Side-chain swaps in an antibody Fv against ribosomal protein bS20

The antibody covered a largely helical surface on small ribosomal subunit protein bS20 from Heliobacterium modesticaldum, running out to the target's C-terminus. Much of this surface was nonpolar, made of leucine, phenylalanine and several valines, with a few polar and charged groups among them. All structures here were computer models, and the effects on binding were predicted from them rather than measured.

Target sequence: MPNIKSAIKRVKIARERTLKNASARSALRTTLKRFEAALASADVDNARAALAKAVRALDKAAAKGLIHKNTASRKKSRITKRFNKAVV

Starting Fv: VH: EVQLVESGGGLVQPGRSLRLSCTASGFTFSPRRMSWVRQAPGKGLEWVAEISTKSNNYHTEYAESVKGRFTISRDDSKSIVYLQMNSLRTEDTALYYCTRVVELFVGDTAKSYPVMDVWGKGTTVTVSS VL: DIQMTQSPSSVSASVGDRVTITCRASQSIGYDLNWYQQKPGKAPKLLIYAASVLFSGVPSRFSGSGSGTDFTLTISSLQPEDFASYFCQQYYTDRATFGGGTKVEME

The predicted pose of the binder on its target:
Amino acid sequence: MPNIKSAIKRVKIARERTLKNASARSALRTTLKRFEAALASADVDNARAALAKAVRALDKAAAKGLIHKNTASRKKSRITKRFNKAVV
Amino acid sequence: EVQLVESGGGLVQPGRSLRLSCTASGFTFSPRRMSWVRQAPGKGLEWVAEISTKSNNYHTEYAESVKGRFTISRDDSKSIVYLQMNSLRTEDTALYYCTRVVELFVGDTAKSYPVMDVWGKGTTVTVSS
Amino acid sequence: DIQMTQSPSSVSASVGDRVTITCRASQSIGYDLNWYQQKPGKAPKLLIYAASVLFSGVPSRFSGSGSGTDFTLTISSLQPEDFASYFCQQYYTDRATFGGGTKVEME
């Protein structure tokens, strides 16, 4: 009977972690979408602020293991290049 | 296509005034910081003044050599930057460049780096008795 | 204000030479250092920003390094179109200042 109670607790913890990770991924996607929208609107000040937020969000996601650090680096490089090209 | 065109230079006596204009085209002007840089004949580059955007309350900065005598301003509706130069001195003799300032990001940081990415051809100011 | 000391003031070099130009800030400026190229009778052009990042369209023979107070621009193999003046600029403060310039000329 003790092993069954431990298994139930482990399932509950895994479900909570899955929901937290899905929420964090959704927040990251929203942050990246806001940057894309700001860049498309040609509002340079808003795009700059949104880029800074997106870079920080990618770094936080990599630190939490939500994405690999190499994935975060590639995405940061791509959005940074797009911003720089748009403002030049 | 992206252009900055300076005008208003000329020959003036010391103590007189001039107003330089810089007309911008080919880009969205209002969210861009703008600057003036001068170059005396045969000399290096000297930063003169900078004006920020509406979102930064049109904040201005001046080189110590011109503070109190020069005023930078902008008209976003006309895409023009001005440099009002009062109490001109012989050491103000130079080619005056208008520049666009943009902030660029490096991919592994959240920090931006200002650069002067577009320059006009300049307008010549000669202050001589 | 932050003073930028650039050396040498001029260098005579031949096509194919490696050219090194240095720039020293009077206080730490982190990586807030730009390099510009100016050909005679022309406006300056941006080469490098953030001490080491090549601006779009700049040939890979140009490189920048350094941080804090000491910075270097290197041209690995000088080309005929590289005979020009070069200026460093700190943009650590909103009161940007330039170095005195280095003229690279054909020997």

Residues are numbered sequentially along each chain, not by an antibody scheme. At the start, heavy Phe105 in CDR-H3 lay across the site, with heavy Glu103 forming a salt bridge to target Arg48 and heavy Ala110 against target Val55. From the other heavy loops, Pro31 met target Val44 and Ser55 hydrogen-bonded to target Asp45. Each variant was made from the best design so far, the incumbent, and compared with it.

Heavy T109I replaced a CDR-H3 threonine that only grazed target Val55. The variant outperformed the start in silico and became the incumbent. The isoleucine had no consistent partner on the target, so the contacts did not explain the gain. Trading a hydroxyl for more hydrocarbon may have suited the nonpolar surroundings.

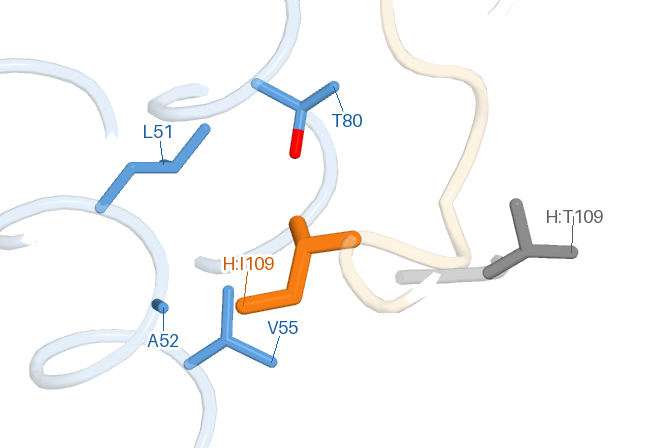
Heavy T109I, with the old side chain in gray overlaid on the new pose, the new one in orange, and target Leu51, Ala52, Val55 and Thr80 in blue. The close-ups each come from a single predicted structure, whose polar contacts are dashed; the text follows the consensus of the predictions, so the two can differ.

In CDR-H1, heavy R32F removed an arginine that lay against target Val87 and hydrogen-bonded to its backbone. The modelled interaction got much weaker, and the variant could not be placed reliably on the target. A phenyl ring cannot donate that hydrogen bond, which was a plausible cause.

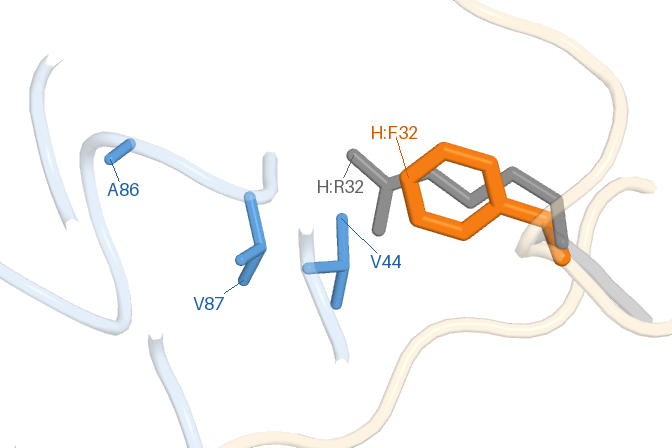
Heavy R32F overlaid on the earlier pose, with target Val44, Ala86 and Val87.

Heavy D117M changed an aspartate near the base of CDR-H3 that made glancing contact with target Val88. This swap was expected to reduce affinity. Methionine did settle against Val88, and heavy Arg100 gained a hydrogen bond to that residue's backbone, so the contacts gave no reason for the loss. Perhaps the aspartate helped organize the loop.

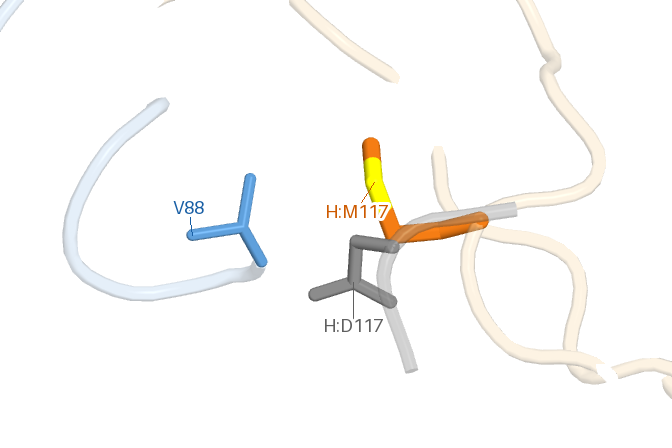
Heavy D117M beside target Val88.

Heavy R32K kept the positive charge of the arginine that bonded to the backbone of target Val87. The variant underperformed in silico. Lysine just brushed Val87 and the hydrogen bond was gone, suggesting that charge alone could not stand in for a well-placed donor.

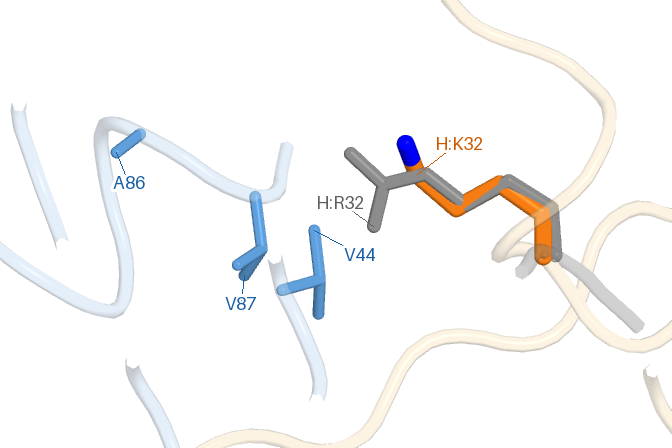
Heavy R32K with target Val44, Ala86 and Val87.

Heavy L104V shortened the CDR-H3 leucine that rested on target Asn84. A large reduction in affinity was predicted, and no dependable binding pose emerged. Valine probably lacked the reach of leucine, and its branch next to the backbone may also have strained the loop.

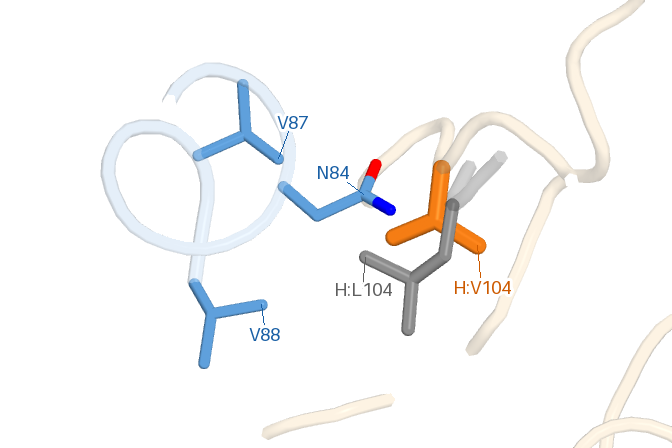
Heavy L104V with target Asn84, Val87 and Val88.

Heavy L104I kept the size of that leucine on target Asn84 but moved its branch point. The modelled interaction got weaker. Isoleucine leaned on target Val88 instead, and heavy Phe105 exchanged target Arg48 for Ala52. Heavy Glu103 gained packing against target Arg48, and heavy Arg32 a hydrogen bond to the backbone of target Ala86, but these apparently did not make up for the lost fit on Asn84.

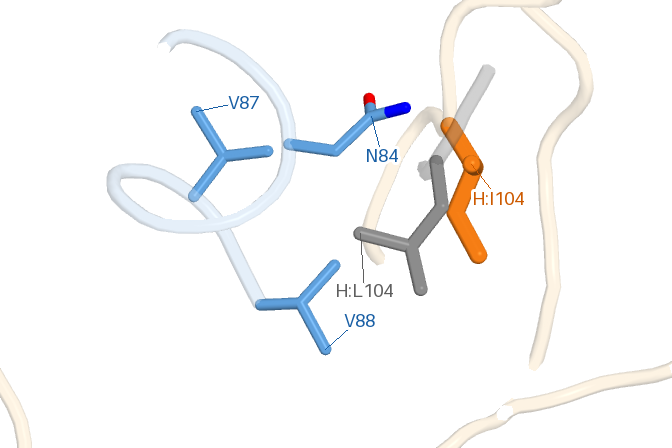
Heavy L104I with target Asn84, Val87 and Val88.

Heavy F105D put an aspartate in place of the CDR-H3 phenylalanine, which contacted target Arg48, Leu51, Thr80 and Phe83 and made a backbone hydrogen bond with Asn84. The variant underperformed by a wide margin in silico and had no convincing pose. The swap likely removed the main hydrophobic anchor and left a charge where shedding water would be costly.

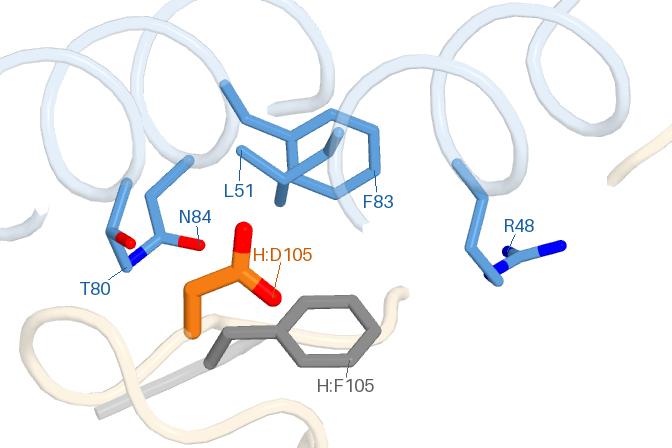
Heavy F105D overlaid on the earlier pose, with target Arg48, Leu51, Thr80, Phe83 and Asn84.

One position along, heavy V106K replaced a valine that skimmed target Thr80. It was expected to reduce affinity sharply, and the position of the Fv became uncertain. So light a contact hardly explained this. A long, positive side chain may have been unwelcome near this basic protein, or the valine may have supported the loop.

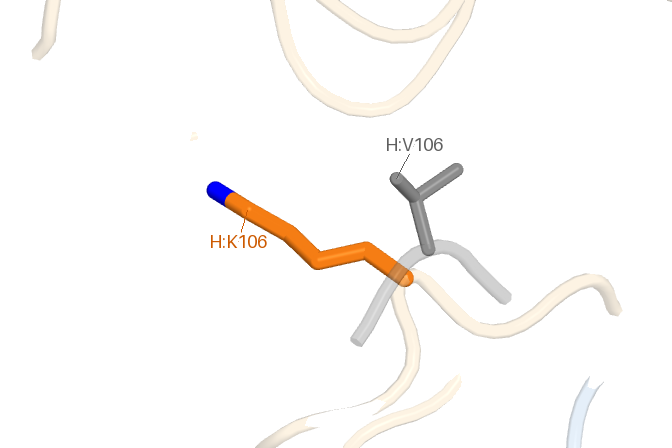
Heavy V106K, with no target residue close enough to be drawn.

Heavy I109Y exchanged the isoleucine introduced earlier, which had no regular target contact, for tyrosine. The modelled interaction became far weaker, with no trustworthy pose. Since both threonine and isoleucine fared better, the position seemed to prefer a compact, beta-branched side chain to a large ring.

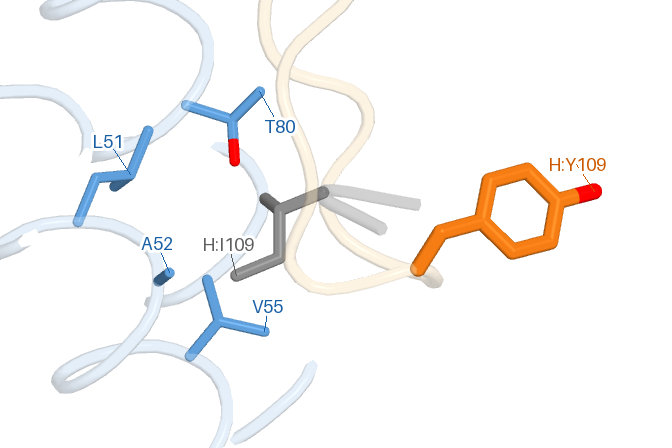
Heavy I109Y with target Leu51, Ala52, Val55 and Thr80.

Light F55Y added a hydroxyl to the CDR-L2 phenylalanine that sat against target Val88. In silico, it underperformed the incumbent. Tyrosine kept only a marginal contact with Val88, although heavy Ala110 picked up the contact with target Val55 seen at the start. The polar tip may have drawn the ring away from its nonpolar partner.

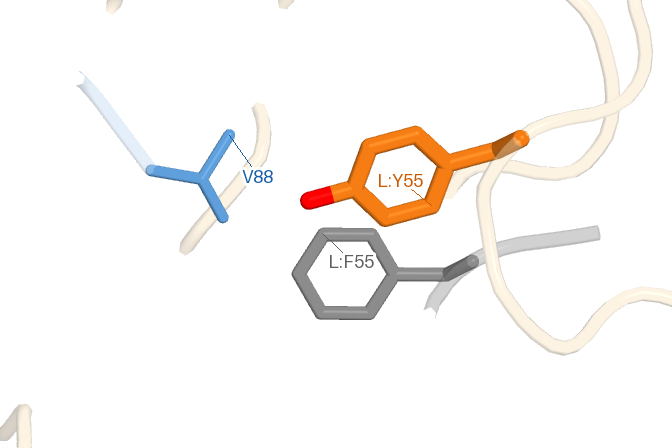
Light F55Y beside target Val88.

Heavy L104S swapped the leucine on target Asn84 for a small polar residue. Affinity was expected to fall steeply, and the complex could not be modelled with confidence. Taken with valine and isoleucine, serine suggested that both the bulk and the shape of leucine mattered, with loss of bulk costing more.

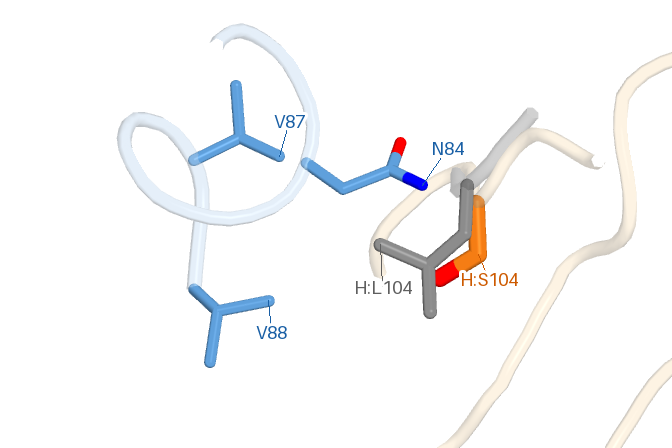
Heavy L104S overlaid on the earlier pose, with target Asn84, Val87 and Val88.

Light F55M replaced the ring on target Val88 with a flexible nonpolar chain. The modelled interaction was essentially unchanged, and the incumbent kept its phenylalanine. Methionine still covered Val88, which heavy Leu104 now reached as well. Nonpolar contact therefore seemed to matter more here than aromaticity.

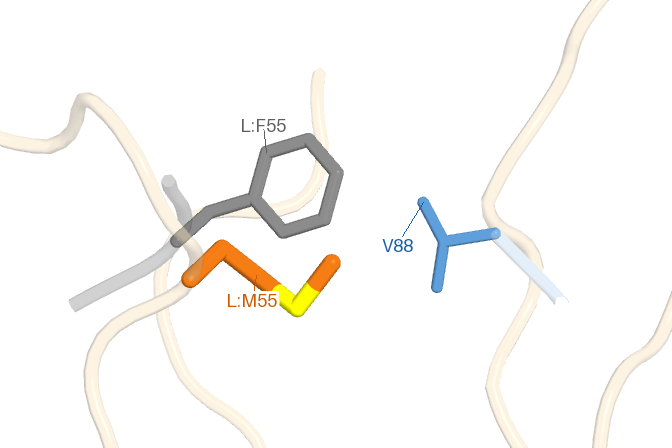
Light F55M beside target Val88.

Heavy R32Y put tyrosine in place of the CDR-H1 arginine that touched target Val87 and bonded to its backbone. The swap was expected to enhance affinity and was carried forward with heavy T109I. Tyrosine kept the hydrogen bond and lay against target Val44. Target Val87 also gained packing from heavy Val102 and a hydrogen bond to its backbone from heavy Arg100. Given how poorly phenylalanine had fared, the hydroxyl was probably what made a ring useful here.

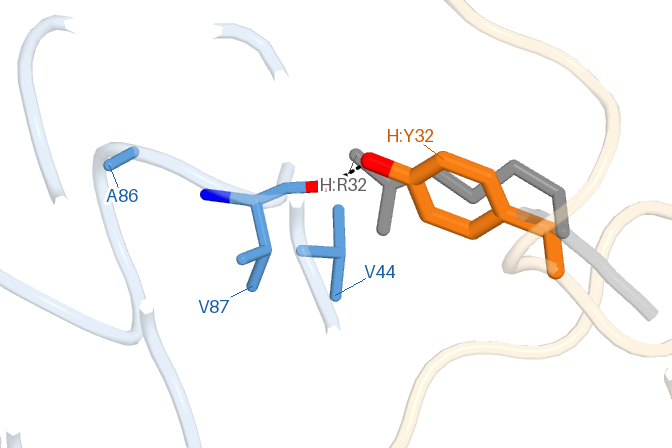
Heavy R32Y with target Val44, Ala86 and Val87.

Heavy G107A added a methyl group to a CDR-H3 glycine that scarcely reached target Thr80. The modelled interaction got stronger, and this variant became the incumbent. Alanine fitted against target Lys76 and Thr80. Heavy Phe105 left target Arg48 and gained Ala52 and Val55, while heavy Glu103 made a backbone hydrogen bond with Arg48. Heavy Tyr32 lost target Val44, and heavy Ile109 lost a contact it had by then acquired with target Leu51. The methyl may have filled a small gap while making the loop less flexible.

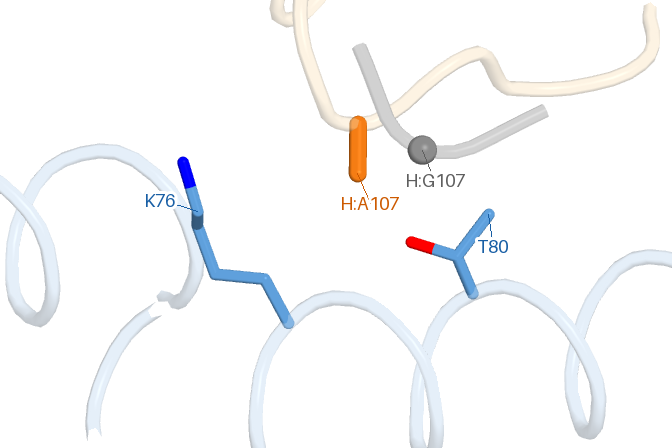
Heavy G107A with target Lys76 and Thr80.

Heavy R33S shortened a CDR-H1 arginine that had no persistent contact with the target. The variant underperformed in silico. Serine made no lasting contact either, leaving the result unexplained at the interface, though the arginine may have helped hold neighbouring loops in place.

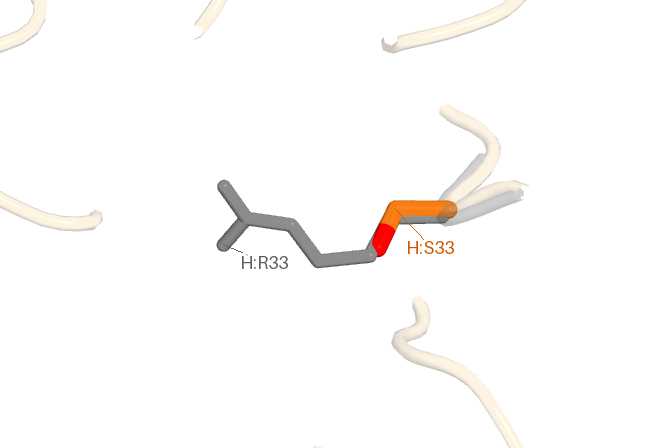
Heavy R33S, with no target residue close enough to be drawn.

Heavy V102M lengthened the CDR-H3 valine that now rested against target Val87. It was expected to reduce affinity greatly, and no reliable pose was found. The longer methionine may have crowded the space where the target's C-terminal residues met the loop.

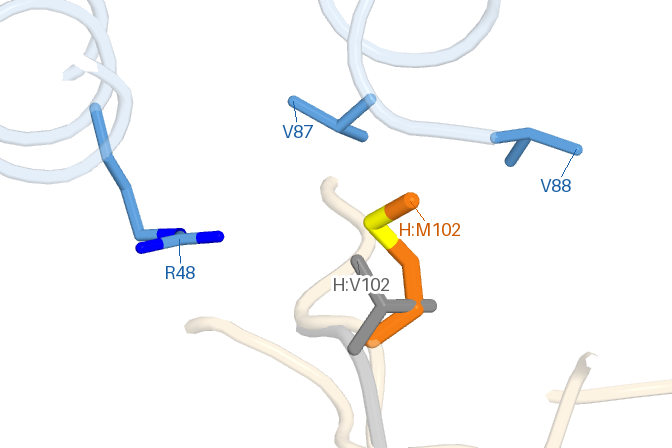
Heavy V102M overlaid on the earlier pose, with target Arg48, Val87 and Val88.

The best design overall carried heavy T109I, R32Y and G107A, with the light chain unchanged. It far outperformed the start in silico, and its interface was predicted with moderate confidence.

Final Fv: VH: EVQLVESGGGLVQPGRSLRLSCTASGFTFSPYRMSWVRQAPGKGLEWVAEISTKSNNYHTEYAESVKGRFTISRDDSKSIVYLQMNSLRTEDTALYYCTRVVELFVADIAKSYPVMDVWGKGTTVTVSS VL: DIQMTQSPSSVSASVGDRVTITCRASQSIGYDLNWYQQKPGKAPKLLIYAASVLFSGVPSRFSGSGSGTDFTLTISSLQPEDFASYFCQQYYTDRATFGGGTKVEME

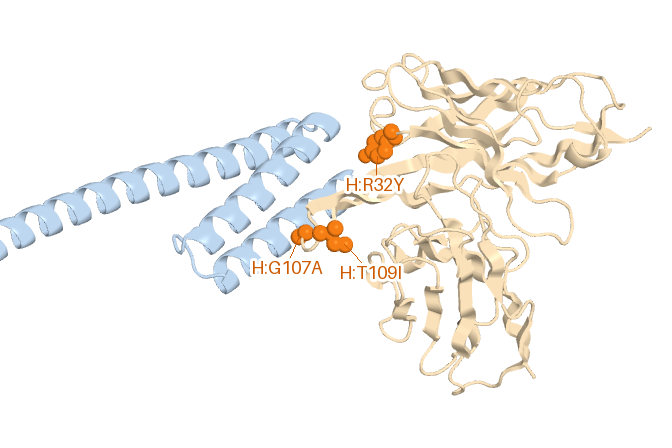
The whole final complex, with the target in pale blue, the binder in pale orange and the side chains that differ from the start as orange spheres.

Against this target, the predictions favored a mostly nonpolar, closely fitted CDR-H3. Heavy Phe105 carried the centre of the interface, covering target Leu51, Ala52, Val55, Thr80 and Phe83 and making a backbone hydrogen bond with Asn84. Around it, the preferred residues were leucine at heavy 104 against target Asn84, a compact valine at heavy 102 against target Val87, and alanine at heavy 107 against target Lys76 and Thr80, with valine at heavy 106 and isoleucine at heavy 109 in support. At the edges, the models favored a donor able to reach the backbone of target Val87, best supplied by tyrosine at heavy 32, and phenylalanine or methionine at light 55 against target Val88. Heavy Ser55 and Glu103 made polar contacts with target Asp45 and Arg48, respectively, but were never varied.

The predictions argued against aspartate at heavy 105, lysine at heavy 106, smaller or differently branched residues at heavy 104, and extra bulk at heavy 102 or 109. They also disfavored losing the hydrogen bond at heavy 32, adding a hydroxyl at light 55, and the swaps tried at heavy Arg33 and Asp117, even though those residues made little or no contact with the target.